User: What chemical problem does the head-to-tail stopper from Actinomycetes pose for a 76-residue helical minibinder?

Target: MIFHDKVQIRMEVPTGEEDAHGNPIVDITEADTRAEVFPLDTANSIDQSGRVISRYRMVLRTDVDIPSDIGSALTMRWSGFSGVLLVDGTVERHMLRGRLHHYELITKAVT

Starting binder: QDARERVIRLFEELLRRIRSYGDSDYEQIYRYFRRRIEEYEAEGGSEAAREAFWRFLIFIFRLYLEDLEEEERERQ

Backbone model:
């Protein structure tokens, strides 16, 4: 199956340790992956500012390991949107025959 | 034929193939796609949003079908 979109994934996962200043130490994973991106209706965004559509549905390959509890520590960049995208809600993990088959998520804008 | 009929035919094809692998996979996929179709029918939206939704379903059905076909080839 051809995934037509390139998405840059960035994840920050706390190690459980702190640096010398008491800040949490995180593992940073950055990966380019293939996705298929579908626009969603953004009527809510239009009412506030007339701003660019930022809600997209993405189907992602499983060649990037996304923890089920990643939450707001996952950010994405994609050429169809000029800013940083966050997950709106959760990253869905869809299974087939006991194996992870694909991810689904809906995006929202950071700014 | 409209996009809705195409999606239904692909959904039926997928279920037929998955039935041979076991009831757990069949039930899981059936509930997933049934839920997606019900959500679409309950939602109002622009024509563009509705078209994008059907493109999404077609993409996902084909993704499952192609993975099942790939697994079958690798076993031969």
């Amino acid at each position: 199956m051809i995934f037509h979109d390139k998405v840059q994934i960035r994840m920050e996962v706390p190690t459980g340790e702190e640096d010398a200043h008491g800040n949490p130490i995180v593992d940073i994973t950055e990966a380019d992956t293939r996705a298929e991106v579908f626009p969603l209706d953004t009527a809510n965004s239009i009412d506030q500012s007339g701003r660019v559509i930022s809600r997209y549905r993405m189907v992602l390959r499983t060649d990037v390991d996304i923890p089920s509890d990643i939450g707001s520590a996952l950010t994405m960049r994609w050429s169809g949107f000029s800013g940083v995208l966050l997950v709106d809600g959760t990253v869905e993990r869809h299974m087939l025959r006991g194996r992870l088959h694909h991810y689904e998520l809906i995006t929202k804008a950071v700014t | 034929q409209d996009a809705r009929e195409r999606v239904i035919r692909l959904f039926e094809e997928l279920l037929r193939r998955i039935r041979s692998y076991g009831d757990s996979d069949y039930e899981q996929i059936y509930r997933y796609f049934r839920r997606r179709i019900e959500e679409y029918e309950a939602e109002g939206g622009s024509e563009a949003a509705r078209e994008a939704f059907w493109r999404f379903l077609i993409f996902i059905f084909r993704l499952y079908l192609e993975d099942l076909e790939e697994e079958e080839r690798e076993r031969q």

Expert: The site is mostly strand surface, mixing oily and charged side chains. The target's M1, F3, F38, V59 and L96 offer nonpolar surface, while its E92, E104, R57, R97 and several histidines need water or polar partners. A binder has to cover the first group without stranding the second. All structures and outcomes here are computed predictions, untested by experiment.

User: In the first step, is the F56Y variant predicted to bind less or more avidly than the starting design?

Expert: More avidly, by prediction, so it becomes the running best. In the binder's third helix, the ring still lies against the target's F38, R57, V59 and E104, and the new hydroxyl hydrogen-bonds to E104. Tyrosine probably suits this spot because it serves both oily and acidic neighbours.

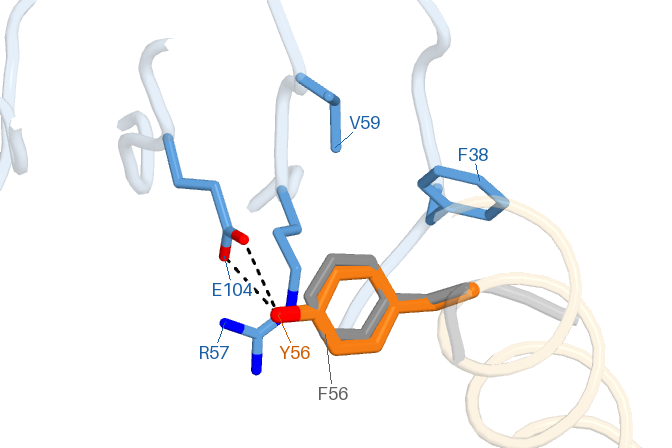
F56Y beside the target's F38, R57, V59 and E104, with the old side chain gray, the new one orange and target residues blue. Here and below, any dashes link polar atoms that lie close in one sampled model; the text follows the consensus of the predictions, so the two can differ.

User: Does E43Y/E66R/E71L improve predicted binding, or is it a liability?

Expert: It's a predicted liability and is dropped. In the third helix, R66 still touches the target's M1 but loses glutamate's hydrogen bond to its backbone. L71 stays against the target's R97 but cannot form the old salt bridge. Binder position 43 has no steady contact either way. The lost polar pairings are plausible causes, though neither is tested alone.

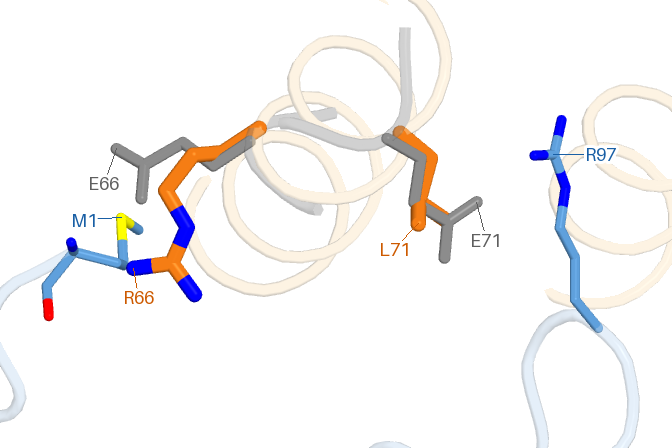
E71L and E66R with the target's M1 and R97.

User: So if I introduce F59I, does predicted binding go down?

Expert: Yes, it drops sharply in the prediction. The binder's F59, in the third helix, spans the target's M1, F3, E36, F38 and V59. Isoleucine keeps E36 and F38 and picks up I2, but loses the rest, and the binder's Y21 leaves the target's R97. A short, branched side chain seems to cover this broad patch poorly here.

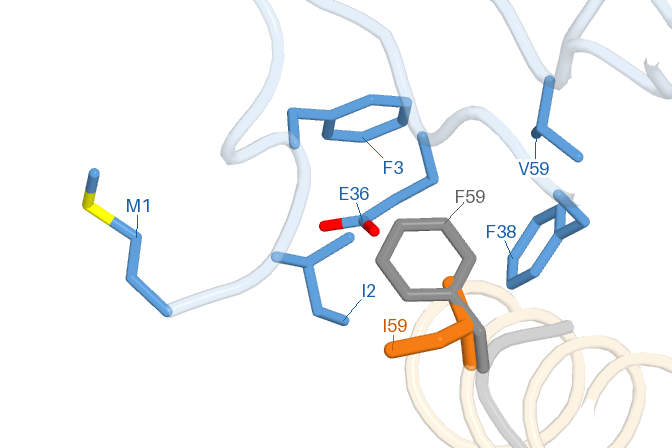
F59I among the target's M1, I2, F3, E36, F38 and V59.

User: Before I put R36K on the order sheet, is it expected to hurt binding?

Expert: Yes, predicted binding suffers. From the second helix, the binder's R36 forms salt bridges with the target's E92 and E104. Lysine loses them while staying near the target's positive R57. The target's R97 gains salt bridges with the binder's D23 and D25 but loses its Y21. Arginine's longer reach and broader charged tip may bridge the glutamates more readily.

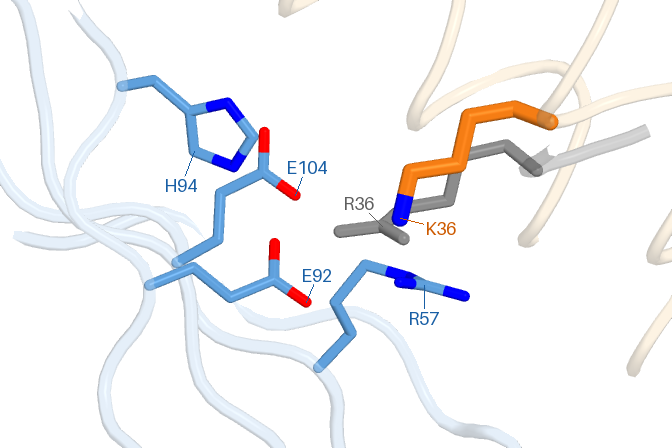
R36K near the target's R57, E92 and E104.

User: Is R36Y/A48E/F59H likely to be harmful to modelled binding?

Expert: Yes, likely harmful. The binder's Y36 has no steady contact, so the salt bridges go, and its smaller, more polar H59 keeps most of phenylalanine's neighbours but loses the target's M1. New hydrogen bonds from binder E48 to target T42, Y21 to R97, and Q28 and Y32 to H94 apparently do not compensate.

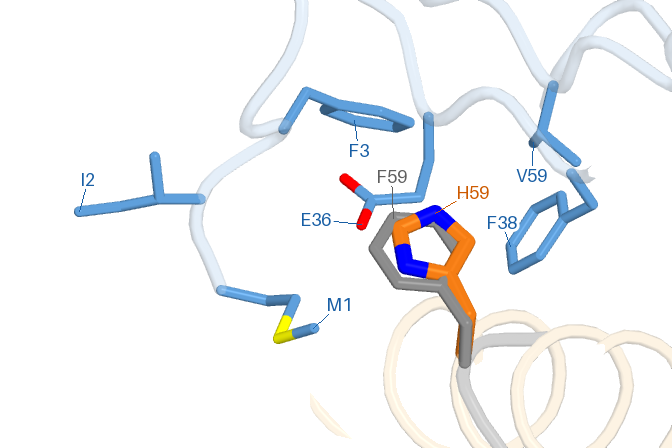
F59H with the target's M1, F3, E36, F38 and V59.

User: Does Y21F/Y32Q/F59Y reduce the binder's predicted affinity?

Expert: Yes, predicted affinity seems to decrease. In the first helix, F21 only grazes the target's R97. In the second, Q32 gives up tyrosine's contact with the target's H94 and hydrogen bond to E104. The binder's Y59 hydrogen-bonds to the backbone of the target's I2 but leaves M1 and F3. Each replacement sheds something, so the blame cannot be assigned.

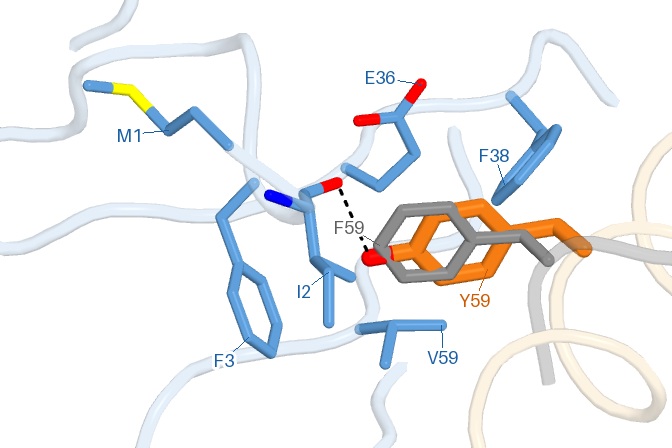
F59Y with the target's M1, I2, F3 and F38.

User: Is the Y32R/W54L/L63Y variant predicted to bind less or more avidly than the running best?

Expert: More avidly, by prediction, and it becomes the running best, joining F56Y. In the third helix, Y63 keeps leucine's contacts with the target's M1, F3, H101 and H102 and also reaches V59. The binder's R32 hydrogen-bonds to the target's H94 while giving up E104, and its I18 now meets the target's L96. Binder position 54 makes no steady contact before or after. Fuller coverage by the ring and the new hydrogen bond may both help, but neither is isolated.

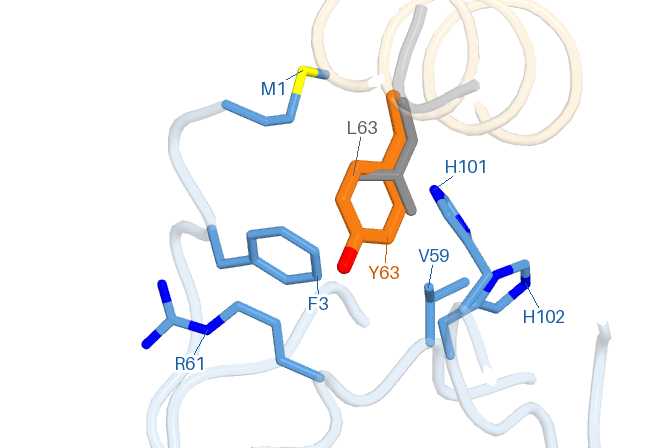
L63Y among the target's M1, F3, V59, H101 and H102.

User: Does A52N/R55K/R62Q improve predicted binding, or is it a liability?

Expert: Neither; it's about neutral in the prediction, and the running best stays. These third-helix positions still touch the target's P39, F38 and M1 respectively, although the binder's S46 loses its hydrogen bond to the target's D41. The contacts seem to need only some side-chain surface, which old and new residues both supply.

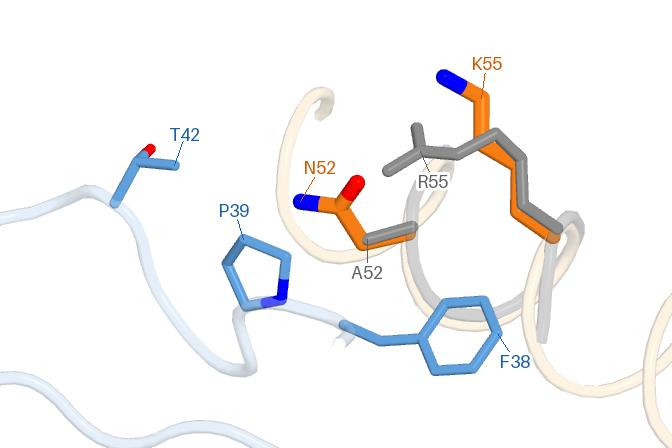
A52N and R55K beside the target's F38 and P39.

User: If I introduce R32L/R36N/A49D, does predicted binding go down?

Expert: Yes, it drops in the prediction. The binder's L32 and N36 have no steady contacts, forfeiting the hydrogen bond to the target's H94 and the salt bridges to E92 and E104. Early in the third helix, D49 hydrogen-bonds to the target's T42 and the backbone of D41 and T42. However, it brings a negative charge beside D41, which loses its bond to the binder's S46. Lost pairings and repulsion could both contribute.

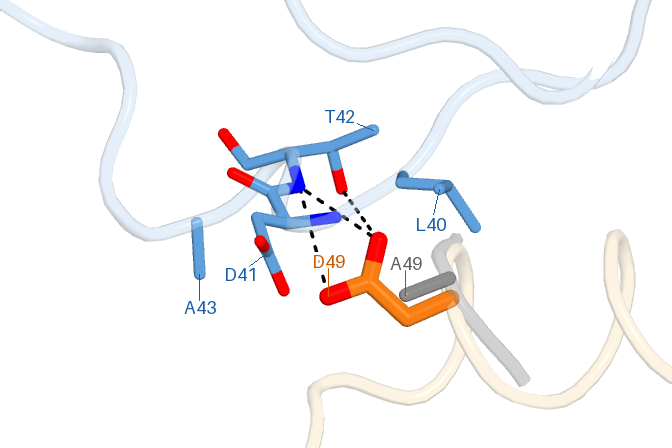
A49D beside the target's D41 and T42.

User: Before I order Q28R/Y56F/Y64F, is it expected to hurt binding?

Expert: Yes, predicted binding suffers. Returning binder position 56 to phenylalanine removes the hydrogen bond to the target's E104, which fits the first step. The binder's F64 keeps the target's L96, H101 and H102, and position 28 only brushes M95 either way. The binder also loses contact with the target's D41, and its Y63 leaves V59, so the hydroxyl may not be the whole story.

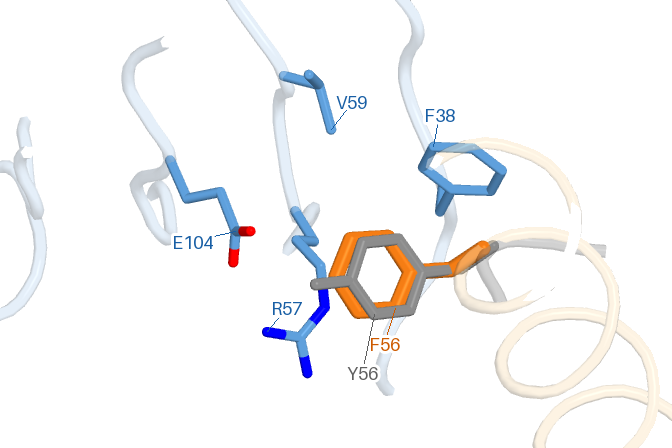
Y56F with the target's F38, R57, V59 and E104.

User: Is V7G/R36K/E43A likely to be harmful to modelled binding?

Expert: No, likely neutral, and the running best stays. This time the binder's K36 keeps the salt bridges to the target's E92 and E104, and its Y64 gains a hydrogen bond to H94. Binder positions 7 and 43 had little or no target contact to lose. Lysine can apparently do arginine's job in some settings, suggesting that the pairing is what matters.

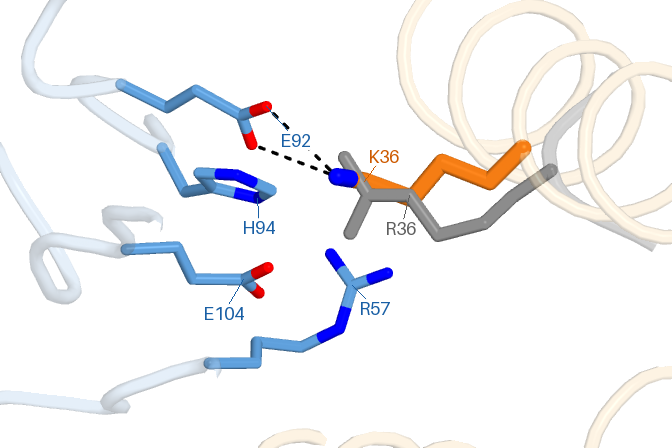
R36K with the target's R57, E92, H94 and E104.

User: Does R36K/S46D/I60L reduce predicted affinity?

Expert: Yes, predicted affinity seems to decrease. Here the binder's K36 loses the salt bridges and scarcely reaches the target's E104. In a binder loop, D46 hydrogen-bonds to the target's T42 instead of D41, while L60, in the third helix, keeps H102 but loses V59. Contacts around the target's L96 and R97 also rearrange. The result fits lysine being a less dependable bridge, though any of the replacements could contribute.

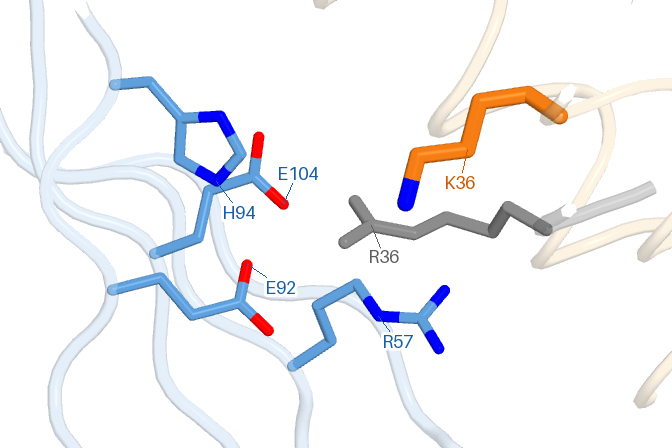
R36K near the target's E92 and E104.

User: Is the R32K/F59I/E71A variant predicted to bind less or more avidly than the running best?

Expert: About equally avidly, by prediction, so it is not kept. The binder's I59 touches only the target's E36 and F38, and A71 gives up salt bridges to R97 and R99. Meanwhile the binder's K32 hydrogen-bonds to the target's H94 and H102 and pairs with E104, and its R55 gains a salt bridge to E36. These gains may offset the losses, so the large cost of F59I alone appears to depend on context.

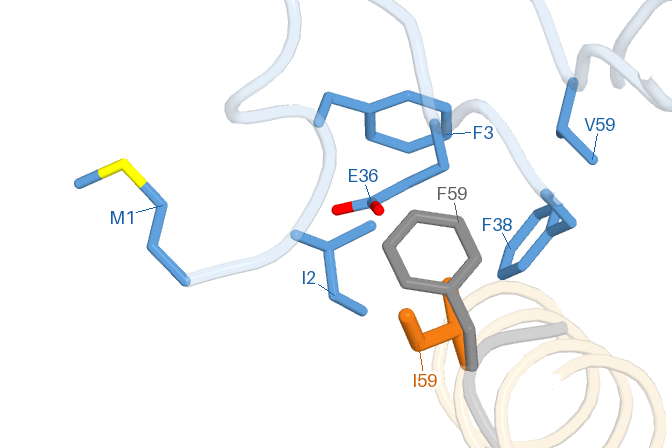
F59I with the target's M1, F3, E36, F38 and V59.

User: Does A52N alone improve predicted binding, or is it a liability?

Expert: Neither; it's about neutral in the prediction and is not kept. Asparagine rests against the target's P39 as alanine does, with no new hydrogen bond. Its amide seems to be accommodated without being put to use.

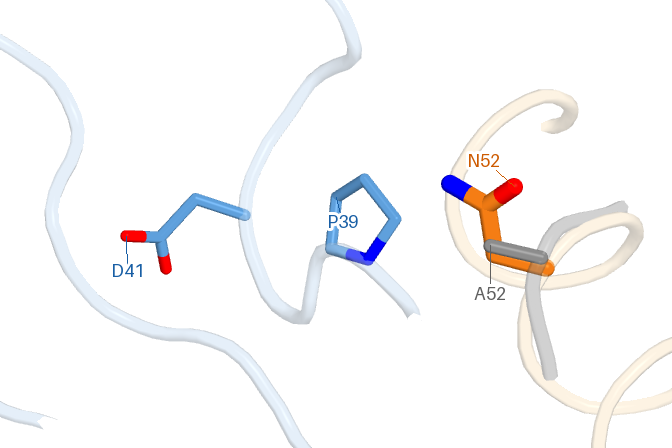
A52N near the target's P39 and D41.

User: So if I introduce F59L/I60R/E71D, does predicted binding go down?

Expert: Yes, it drops steeply in the prediction. The binder cannot be placed reliably, so there are no new contacts to interpret. The replacements remove the binder's ring at 59, put a charge where its I60 met the target's V59 and H102, and shorten the acid that reached the target's R97 and R99. Disruption of the oily centre is plausible but unproven.

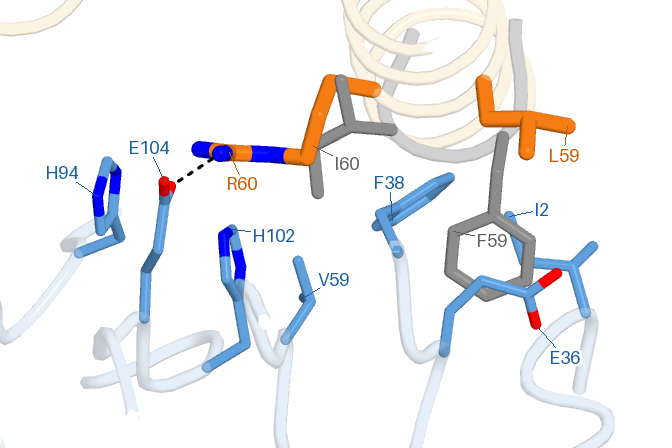
F59L and I60R with the target's F38, V59, H102 and E104.

User: Before I put D25R/Y63T/E66D on the order sheet, is it expected to hurt binding?

Expert: Yes, predicted binding suffers badly. The binder's small T63 keeps the target's M1, F3 and H101 but loses V59 and H102, and the shorter D66 loses the hydrogen bond to M1's backbone. In the second helix, R25 gives up the target's L96 and a hydrogen bond to R97's backbone, and lies against that like-charged residue instead. The binder's I18 also leaves L96. The damage may well be shared.

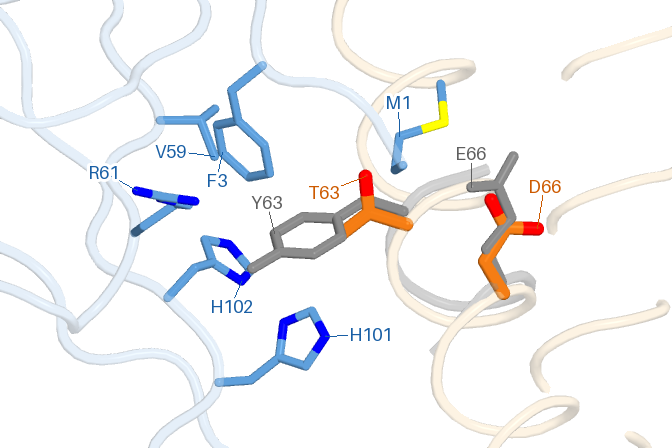
Y63T and E66D with the target's M1, F3, V59, H101 and H102.

User: Is Y56A/R62V/R75S likely to be harmful to modelled binding?

Expert: Yes, likely harmful. The binder's A56 touches only the target's F38, losing R57, V59 and E104, and the binder's I60 and Y63 lose contacts too. Its V62 still meets the target's M1, and S75 removes a like charge near R97. The missing tyrosine is the likeliest cause, though it is not isolated.

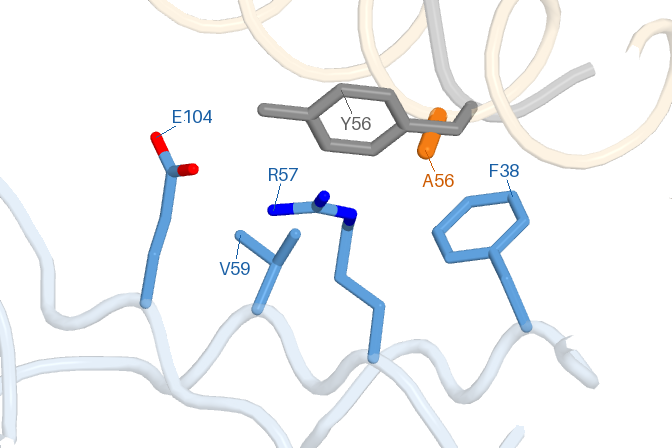
Y56A with the target's F38, R57, V59 and E104.

User: Which design comes out best, and what does this target want from a binder?

Expert: The best carries Y32R/W54L/F56Y/L63Y. It is predicted to bind far better than the start, with a confidently modelled interface.

Final binder: QDARERVIRLFEELLRRIRSYGDSDYEQIYRRFRRRIEEYEAEGGSEAAREAFLRYLIFIFRYYLEDLEEEERERQ

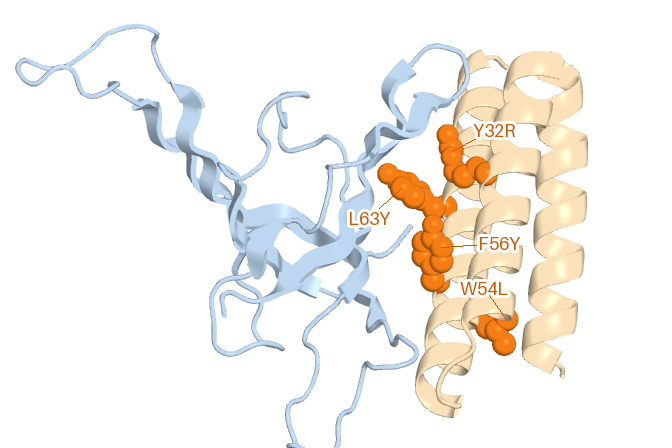
The whole final complex, with the target pale blue, the binder pale orange and the side chains that differ from the start as orange spheres.

The predictions favor a third helix with large rings over the target's M1, F3, F38 and V59: tyrosine at binder position 56, where it also hydrogen-bonds to E104, phenylalanine at 59 and probably tyrosine at 63. Beside them, the binder's I60 supplies nonpolar bulk and its Y64 covers the target's L96, H101 and H102. Only the preferences at 56, 59 and 36 have support from single replacements.

Around that centre, they favor long, positive side chains at binder positions 32 and 36, facing the target's H94, E92 and E104, with arginine more dependable than lysine at 36. The best design also keeps acids at binder positions 25, 66 and 71, serving the target's R97 backbone, M1 backbone, and R97 and R99 side chains respectively. Binder positions 52, 55 and 62 look tolerant.

The predictions generally disfavor shrinking the central rings or giving up the salt bridges from binder position 36. With less certainty, they also argue against a charge at binder position 60, an acid beside the target's D41 or a base beside its R97.